The target is an acyltransferase from Bacillota.

Target sequence: MKNTIFIADKKAHISVNGNLKLNANTMVRDNGRSTICRFDKNSQAVFGTDSTSVQLYYGCDLIVFEGGNFEFLGGFCNSDTKIRCKNRIFIGKNAVISHNVTIQDFDGHQLYETDEHGEKKEKAISAPVIIEDNVWIASGAKILKGVRIGTGSVVAAGSVVVSDIPPHCLCAGVPARVIKENIQWE

Starting nanobody (VHH), with residues numbered sequentially along the chain: QVQLVESGGGLVQPGGSLRLSCAASGSDFKESSQGWYRQAPGKQRELVAHISSSGFEYYADSVKGRFTISRDNAKNTVYLQMNSLKPEDTAVYYCNEESGSGGGGGGGGGSFSFSWGQGTQVTVSS

Computed backbone of the complex, before any changes:
């Protein structure tokens, strides 16, 4: 694939069960940036099912860090979308992920709270991100650690999702909130 | 073509229990998600419980702790166990199955399908 950087550790396990397209987009011109796929030691990645396709458009950034578990069962990421996985990221079927989306299952630095005695309260630095089937994530949205986005839901452009979204909901904002229930999209 | 057949509705007193079943055919059941919706007279159809293709369960706040969704992939059947039933649970209950097909092609997104059963009446009355 043209302008693609694909780096896999010898101990990474990568399964491609369908058609995988990297750094390709039939709708717009090439933006001149490489799509990067990197799979570190003991990482796992699954792309597609026997009946689905997965596509990352131009300038996408997919990094599965040591020990991370990544699954993307069908759909596409538009240009410049970044996916960084240290724990687990699951993306179901019929995913529509627009451009400049960030999906990251870890914090870059430790965040902690203090209790009533001033003592550091430990918090997890990573937690799984689960994006169920038929989810539409609009341009510029950010999906942060520990989030589950339910089947058929839509994340509006520019939203920052920090908590679970029920099935068939539209969510929007920073932080994102459910603004409409019982929706479908096509 | 996907077909969904609900059963198990009926008349029950407040505090009682019912178990709804929905048998599916013509679909890849284990790779799909299933839900139970309900519609009371004069109201919109609302999601009651959902089980995703990955097995994650969701419950509406009005039924949490009282209803349990489950499925048997060997029988292509999804269940709704309804306990501690209240008059406000009276509605027609509909089974739904959703699947994502073939997404990610070069020409755009895939398709998403919805299939509905015919509904089964649940009446909770003293």
């Amino acid at each position: 694939m043209k302008n693609t950087i694909f780096i896999a550790d010898k101990k990474a396990h990568i399964s491609v069960n369908g058609n995988l397209k990297l750094n390709a987009n039939t709708m717009v011109r090439d933006n001149g940036r490489s799509t990067i796929c990197r799979f570190d030691k003991n990482s796992q990645a699954v792309f597609g099912t026997d009946s689905t396709s997965v596509q990352l458009y131009y300038g996408c950034d997919l990094i599965v860090f040591e020990g991370g578990n990544f699954e993307f069962l069908g759909g596409f990421c538009n240009s410049d979308t970044k996916i960084r996985c240290k724990n687990r990221i699951f993306i179901g079927k019929n995913a529509v992920i627009s451009h400049n989306v960030t999906i990251q299952d870890f914090d870059g630095h430790q965040l902690y709270e203090t209790d009533e005695h001033g003592e550091k309260k430990e918090k997890a630095i990573s937690a799984p991100v689960i994006i169920e089937d038929n989810v539409w994530i609009a341009s510029g949205a950010k999906i942060l650690k520990g989030v589950r986005i339910g089947t058929g839901s839509v994340v509006a452009a520019g939203s920052v999702v920090v908590s679970d979204i029920p099935p068939h909901c539209l969510c929007a904002g920073v932080p994102a909130r459910v603004i409409k229930e019982n929706i479908q999209w096509e | 073509q996907v077909q969904l057949v609900e059963s198990g509705g009926g008349l029950v007193q407040p505090g009682g229990s019912l178990r709804l079943s929905c048998a599916a055919s013509g679909s890849d059941f284990k790779e799909s998600s299933q839900g139970w919706y309900r519609q009371a007279p004069g109201k919109q159809r609302e999601l009651v419980a959902h089980i995703s293709s990955s097995g994650f369960e969701y419950y509406a706040d009005s039924v949490k702790g009282r209803f349990t969704i489950s499925r048997d992939n060997a029988k292509n059947t999804v269940y709704l166990q309804m306990n501690s039933l209240k008059p406000e649970d009276t509605a027609v209950y509909y089974c739904n199955e959703e699947s994502g097909s073939g997404g990610g092609g070069g020409g755009g997104g895939g398709s998403f399908s919805f299939s509905w059963g015919q509904g089964t009446q649940v009446t909770v009355s003293s």

All structures and binding outcomes here were predicted by computation, not measured.

## Design 1: G109Y and F112V

Both substitutions were in the binder's CDR3, where G109 grazed target F76 and V96, and F112 lay against target N134. Taken together, they appeared to favor predicted binding, and this design became the incumbent.

Y109 packed against target F76, V96 and W185, while V112 kept the N134 contact. In CDR2, binder S52 and S54 lost their hydrogen bonds to target E132, and binder F56 settled against target F90, I130 and E132. The added hydrophobic packing plausibly helped, though neither substitution can be credited alone.

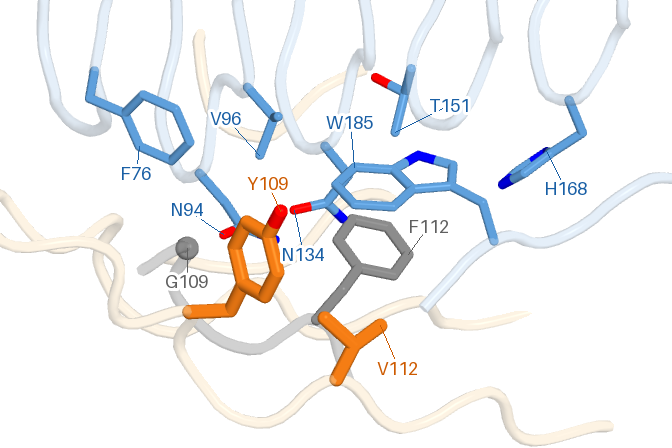
G109Y and F112V with target F76, V96, N134 and W185, showing old side chains in gray, new ones in orange and target residues in blue. Each close-up shows one of several predicted models, with close polar atoms joined by dashes; the text counts only contacts that most of the models share.

## Design 2: S53Y and F56H

In CDR2, binder S53 hydrogen-bonded to target D133, and binder F56 rested on target F90, I130 and E132. The computed verdict on the pair was strongly detrimental.

No reliable binding pose emerged. Tyrosine may have been too large for the serine's site, and histidine is a more polar partner for the strand residues F90 and I130. Either could have been responsible.

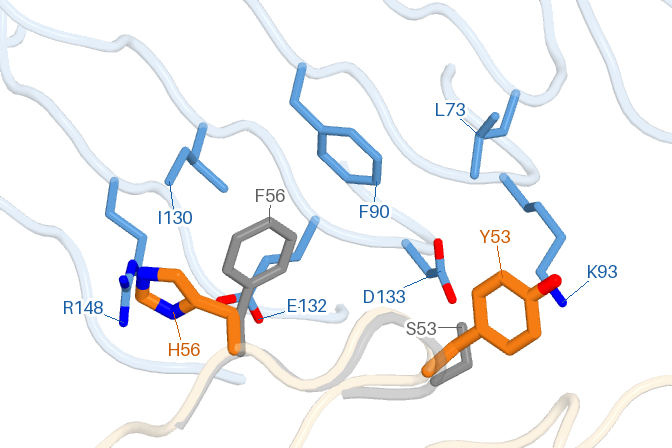
S53Y and F56H laid onto the earlier design's pose, with target F90, I130, E132 and D133.

## Design 3: S101N and G103N

In CDR3, S101 had no lasting target contact, and G103 only brushed target T52, G74, G75 and N94. Against the incumbent, predicted binding was about a tie, so neither substitution was kept.

N101 stayed clear of the target and N103 just reached target S51. The new amides apparently found no useful hydrogen-bond partners.

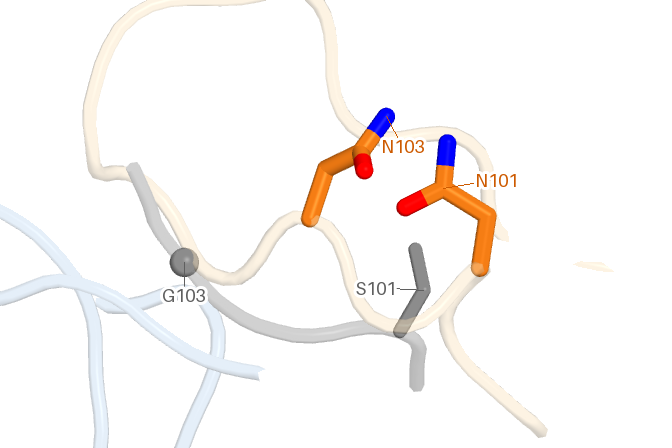
G103N and S101N, with the old binder laid onto the new pose and no target residue close enough to draw.

## Design 4: S52Y and S99N

Binder S52 in CDR2 lightly touched target E132 and T151, as S99 in CDR3 did target N134. The variant showed much poorer predicted binding.

The model could not place it with confidence. A lightly touching serine does not necessarily have spare room around it, and one or both larger side chains may have crowded the interface.

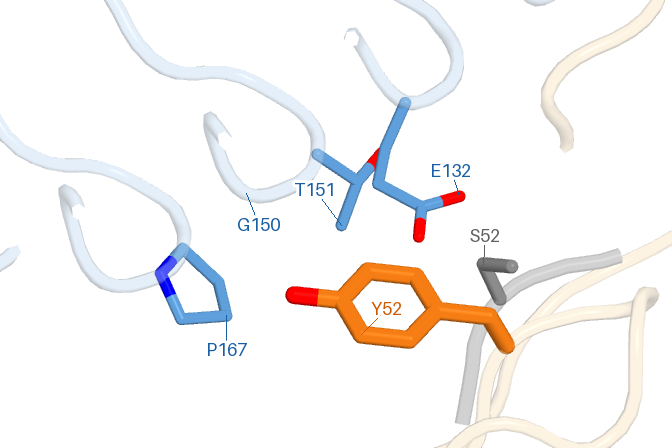
S52Y with target E132, T151 and P167.

## Design 5: H50T and S52Q

These CDR2 substitutions replaced H50, which packed against target T151 and P167, and S52, at the edge of target E132 and T151. The computed binding call was greatly weakened relative to the incumbent.

Again the pose was uncertain. Both designs that enlarged residue 52 had fared badly, suggesting limited space there, although each carried a second substitution.

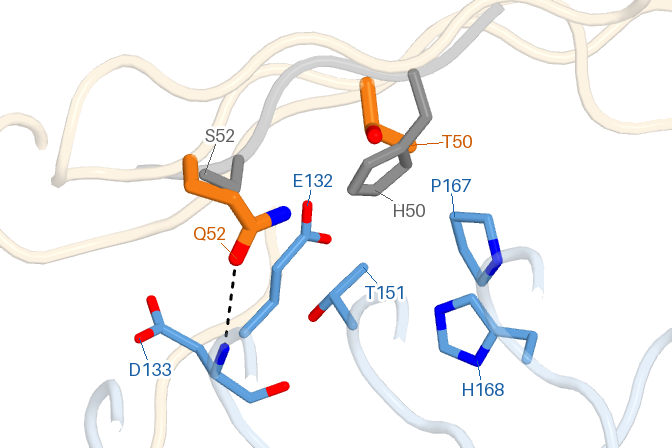
S52Q and H50T with target E132, T151 and P167.

## Design 6: G103H

This changed only the CDR3 glycine that skimmed target T52, G74, G75 and N94. Swapping in histidine was expected to leave the nanobody about as good a binder as before, and the incumbent stayed.

H103 formed no persistent contact. The flexible loop probably let the ring sit away from the target.

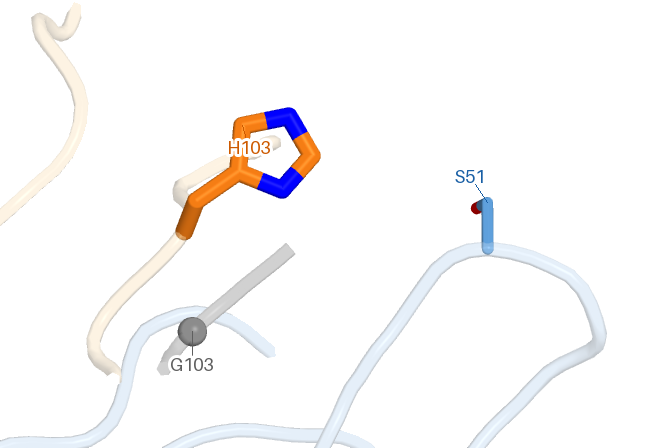
G103H near target S51, with the old binder laid onto the new pose.

## Design 7: S101G

Binder S101 had no regular partner on the target. Taken on its own, S101G appeared neutral for predicted binding and was not carried forward.

G101 grazed target N134, and binder S99 gained a backbone hydrogen bond to that residue. A new hydrogen bond evidently need not bring a net gain.

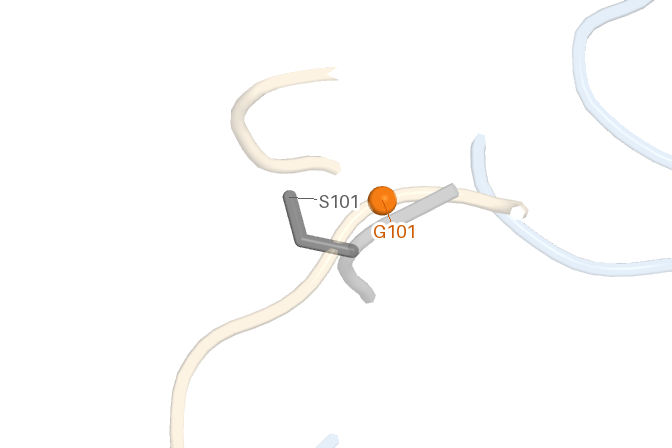
S101G, with no target residue close enough to draw.

## Design 8: S33D and Y58S

S33 in CDR1 made slight contact with target T151, while Y58 in CDR2 lay against target P166 and P167. The modelled verdict was severely detrimental.

There was no dependable pose to inspect. Aromatic rings pack well against prolines, and serine would give up that surface. D33 also brought negative charge toward a region containing target E132 and D133, so there were two plausible causes.

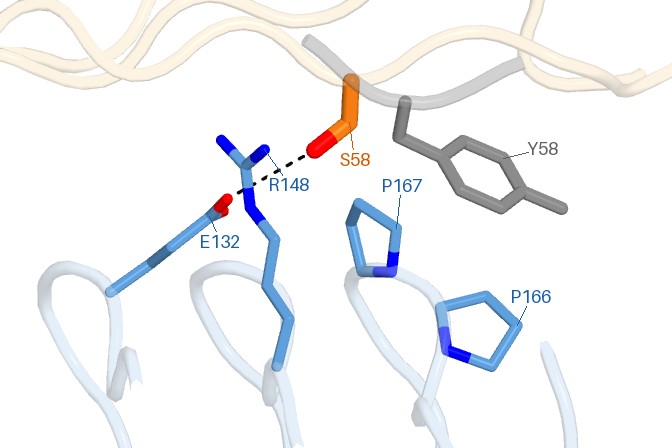
Y58S with target R148, P166 and P167.

## Design 9: S53E and G103Q

Binder S53 supplied a hydrogen bond to target D133, whereas binder G103 only skirted target T52, G74, G75 and N94. In predicted binding, the incumbent held a large advantage over this variant.

The complex could not be modelled confidently. Position 103 had already tolerated asparagine and histidine, so suspicion fell on E53, which would put a longer, negatively charged side chain beside an aspartate.

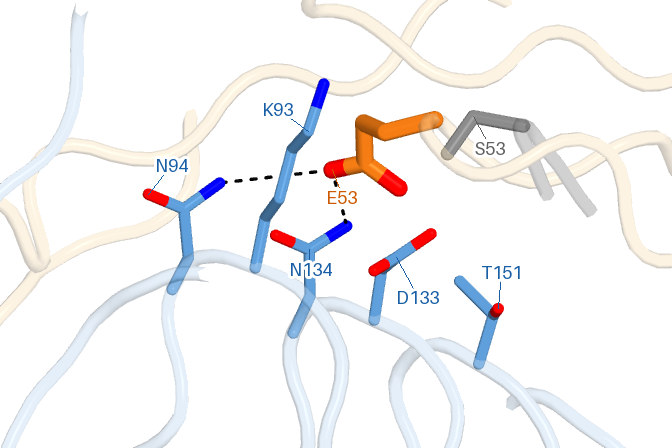
S53E with target K93, D133 and N134.

## Design 10: E98Y

E98 in CDR3 hydrogen-bonded to target N134 and H168. The E98Y variant showed far poorer computed binding.

Y98 packed against target N134, T151, G152 and H168 but made neither hydrogen bond, and binder S54 lost contact with target F90. Touching more residues did not compensate, probably because this polar site suited a carboxylate better than a bulky ring.

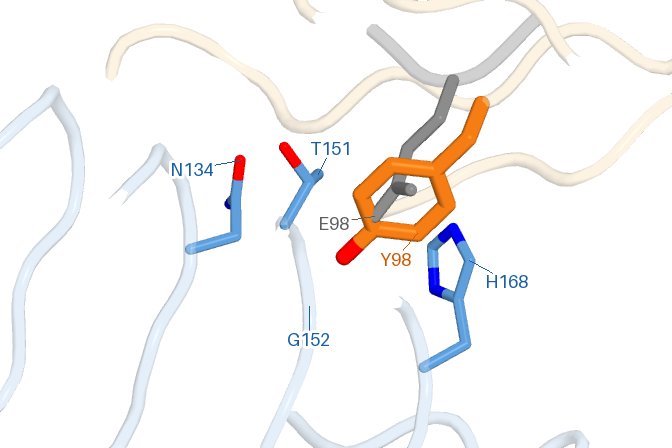
E98Y with target N134, T151, G152 and H168.

## Design 11: S53D

This time the binder serine that hydrogen-bonded to target D133 was changed alone. The predicted binding call was sharply weakened relative to the incumbent.

No convincing pose was found. Aspartate cannot donate the serine's hydrogen bond and would likely repel target D133. Together with the tyrosine and glutamate designs, this suggested that position 53 needed a small, uncharged donor.

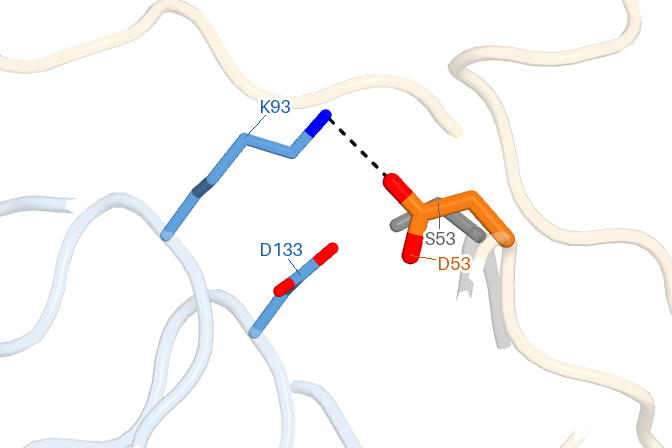
S53D with target K93 and D133.

## Design 12: S32A and E98S

S32 in CDR1 made no sustained target contact, while binder E98 bonded to both N134 and H168 of the target. Swapping in this pair was predicted to leave the nanobody a weaker binder.

A32 remained out of contact, and S98 kept only the H168 bond. Binder S111 gained a backbone hydrogen bond to target N94, and binder V112 reached target W185, but these did not offset the loss. As with tyrosine, giving up the glutamate was the likely cost, though S32A may have contributed.

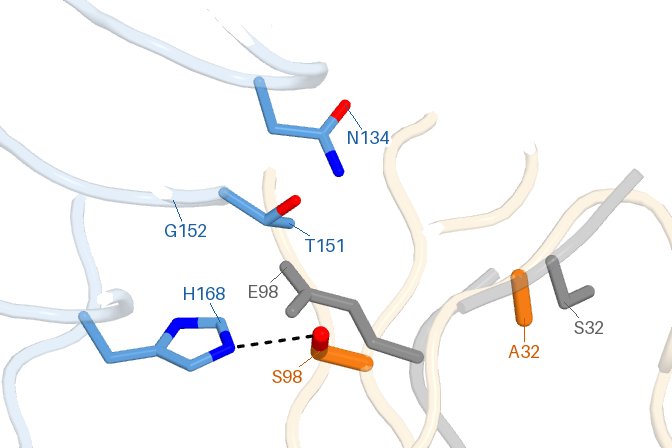
E98S and S32A with target N134, T151 and H168.

## Design 13: Y109K

Binder Y109 rested against target F76, V96 and W185. Taken on its own, Y109K appeared to leave predicted binding about the same, so tyrosine was retained.

K109 packed along target W185 and E186 and hydrogen-bonded to the W185 backbone. It seemed to trade one set of contacts for a comparable one, so an aromatic ring was not essential here.

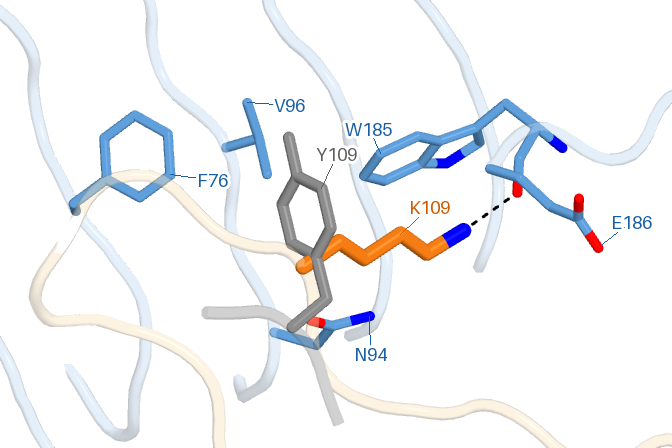
Y109K with target F76, V96, W185 and E186.

## Design 14: S101I and G103V

In CDR3, S101 lacked a consistent partner, and G103 lightly contacted target T52, G74, G75 and N94. The computed verdict on these substitutions was detrimental.

I101 found no partner either, and V103 only grazed target N94, so the contacts did not explain the decline. Perhaps these beta-branched, hydrophobic residues restricted the loop in a way the earlier polar ones had not.

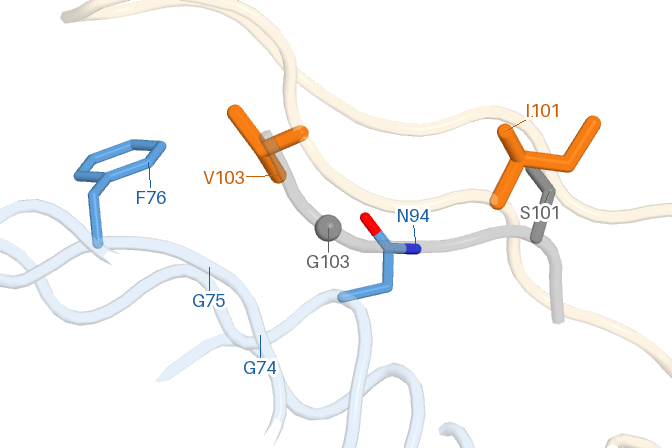
G103V and S101I with target G74, G75, F76 and N94.

## Design 15: G102Q and G106Y

Further along the glycine-rich CDR3, G102 brushed target S51 and T52, and G106 made a backbone hydrogen bond to target Q55. Variant and incumbent were roughly tied in predicted binding, and the incumbent remained.

Q102 hydrogen-bonded to the backbone of target S53, and Y106 packed on target M27. The Q55 bond disappeared, as did binder Y109's contact with target V96, so gains and losses may have cancelled.

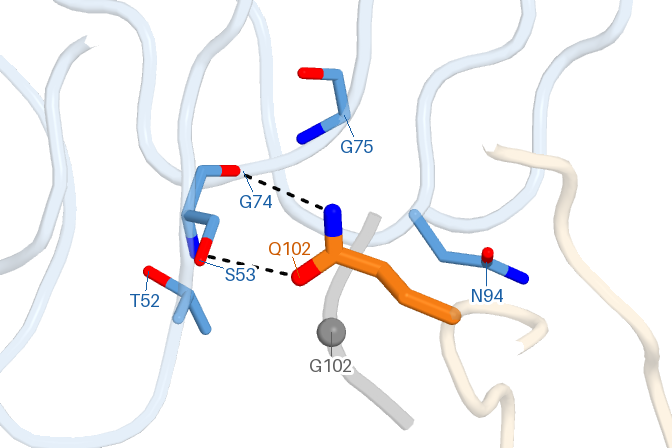
G102Q near target T52, S53 and N94, with the old binder laid onto the new pose.

## Design 16: Y58W and F114Y

Y58 in CDR2 covered target P166 and P167, and F114 in CDR3 packed against target H168 and Q184. The variant showed better predicted binding and became the incumbent.

W58 stayed on both prolines, while Y114 kept Q184 and hydrogen-bonded to the backbone of target W185. The broader ring and the added hydroxyl were both plausible contributors.

Other contacts shifted too. Binder S33 and the binder S53 backbone gained hydrogen bonds to target D133, and binder G108 gained a backbone bond to target Y57. Binder E31 lost its backbone bond to target K93, E98 its bond to target N134, and Y109 its packing on target V96.

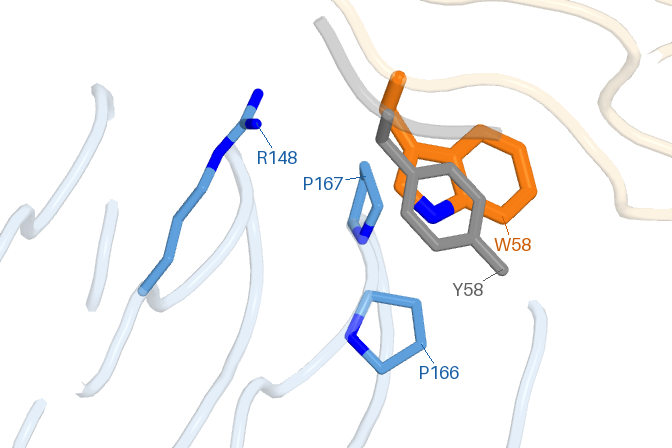
Y58W with target R148, P166 and P167.

## Design 17: H50N

In the new incumbent, H50 of CDR2 packed against target T151. The computed binding call for H50N was improved relative to that design, and the substitution was carried forward.

N50 made only glancing contact with target T151 and P167, so added contacts did not explain the gain. A smaller side chain may have let its neighbors seat better. The result also showed that histidine was dispensable, although it did not clear threonine of blame in design 5.

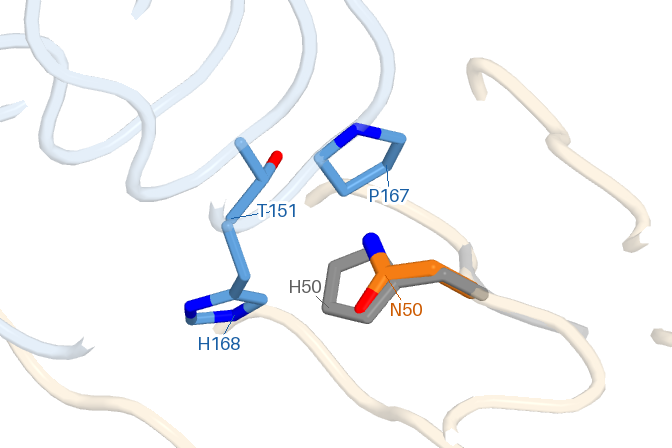
H50N with target T151, P167 and H168.

## Design 18: E31D and S33A

In CDR1, E31 formed a salt bridge with target K93 and a hydrogen bond to target S51, but sat near the like-charged target D50. Binder S33 hydrogen-bonded to target D133. Swapping in both substitutions was predicted to make a stronger binder, and both were kept.

D31 preserved the salt bridge and hydrogen bond, packed against target K93 and no longer sat close to D50. A33 only brushed target D133 and T151, while binder K30 gained a hydrogen bond to target S51. The shorter acid may have eased repulsion, but its effect was not separated from that of S33A.

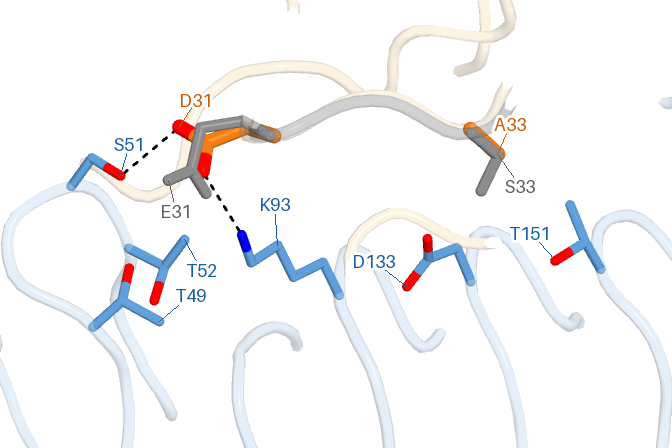
E31D and S33A with target S51, K93, D133 and T151.

## The overall best design

Design 18 was the best, carrying E31D, S33A, H50N, Y58W, G109Y, F112V and F114Y. Its predicted binding was far better than that of the starting nanobody, and its interface was modelled with confidence.

Final sequence: QVQLVESGGGLVQPGGSLRLSCAASGSDFKDSAQGWYRQAPGKQRELVANISSSGFEWYADSVKGRFTISRDNAKNTVYLQMNSLKPEDTAVYYCNEESGSGGGGGGGYGSVSYSWGQGTQVTVSS

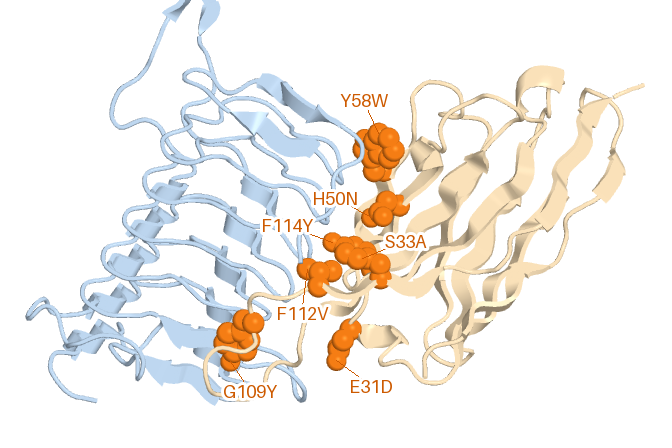
The whole final complex, with the target in pale blue, the binder in pale orange and side chains that differ from the start as orange spheres.

## What this target wants

The predictions favored well-matched polar residues at a few sites. Binder position 53 suited a small, neutral donor for target D133, and position 98 a glutamate facing target H168. In CDR1, binder K30 and D31 formed complementary salt bridges with target D50 and K93.

Aromatic residues carried much of the modelled packing: binder F56 on target F90, I130, E132 and R148, W58 on target P166 and P167, and Y114 on target Q184 with a bond to the W185 backbone. Framework L47 also rested on target P167, and V112 lay against target N134 and W185. Compact residues suited binder positions 33 and 50. Position 109 accepted tyrosine or lysine, and Y109 was not among the final design's main contacts.

The predictions argued most clearly against an acid at binder position 53 and a bulky ring at 98. Paired substitutions also cautioned against enlarging 52, putting an acid at 33, replacing the large hydrophobic rings at 56 and 58 with polar residues, or placing branched hydrophobic residues at 101 and 103. Other changes in the glycine-rich stretch from 101 to 106 were generally tolerated but brought no predicted gain.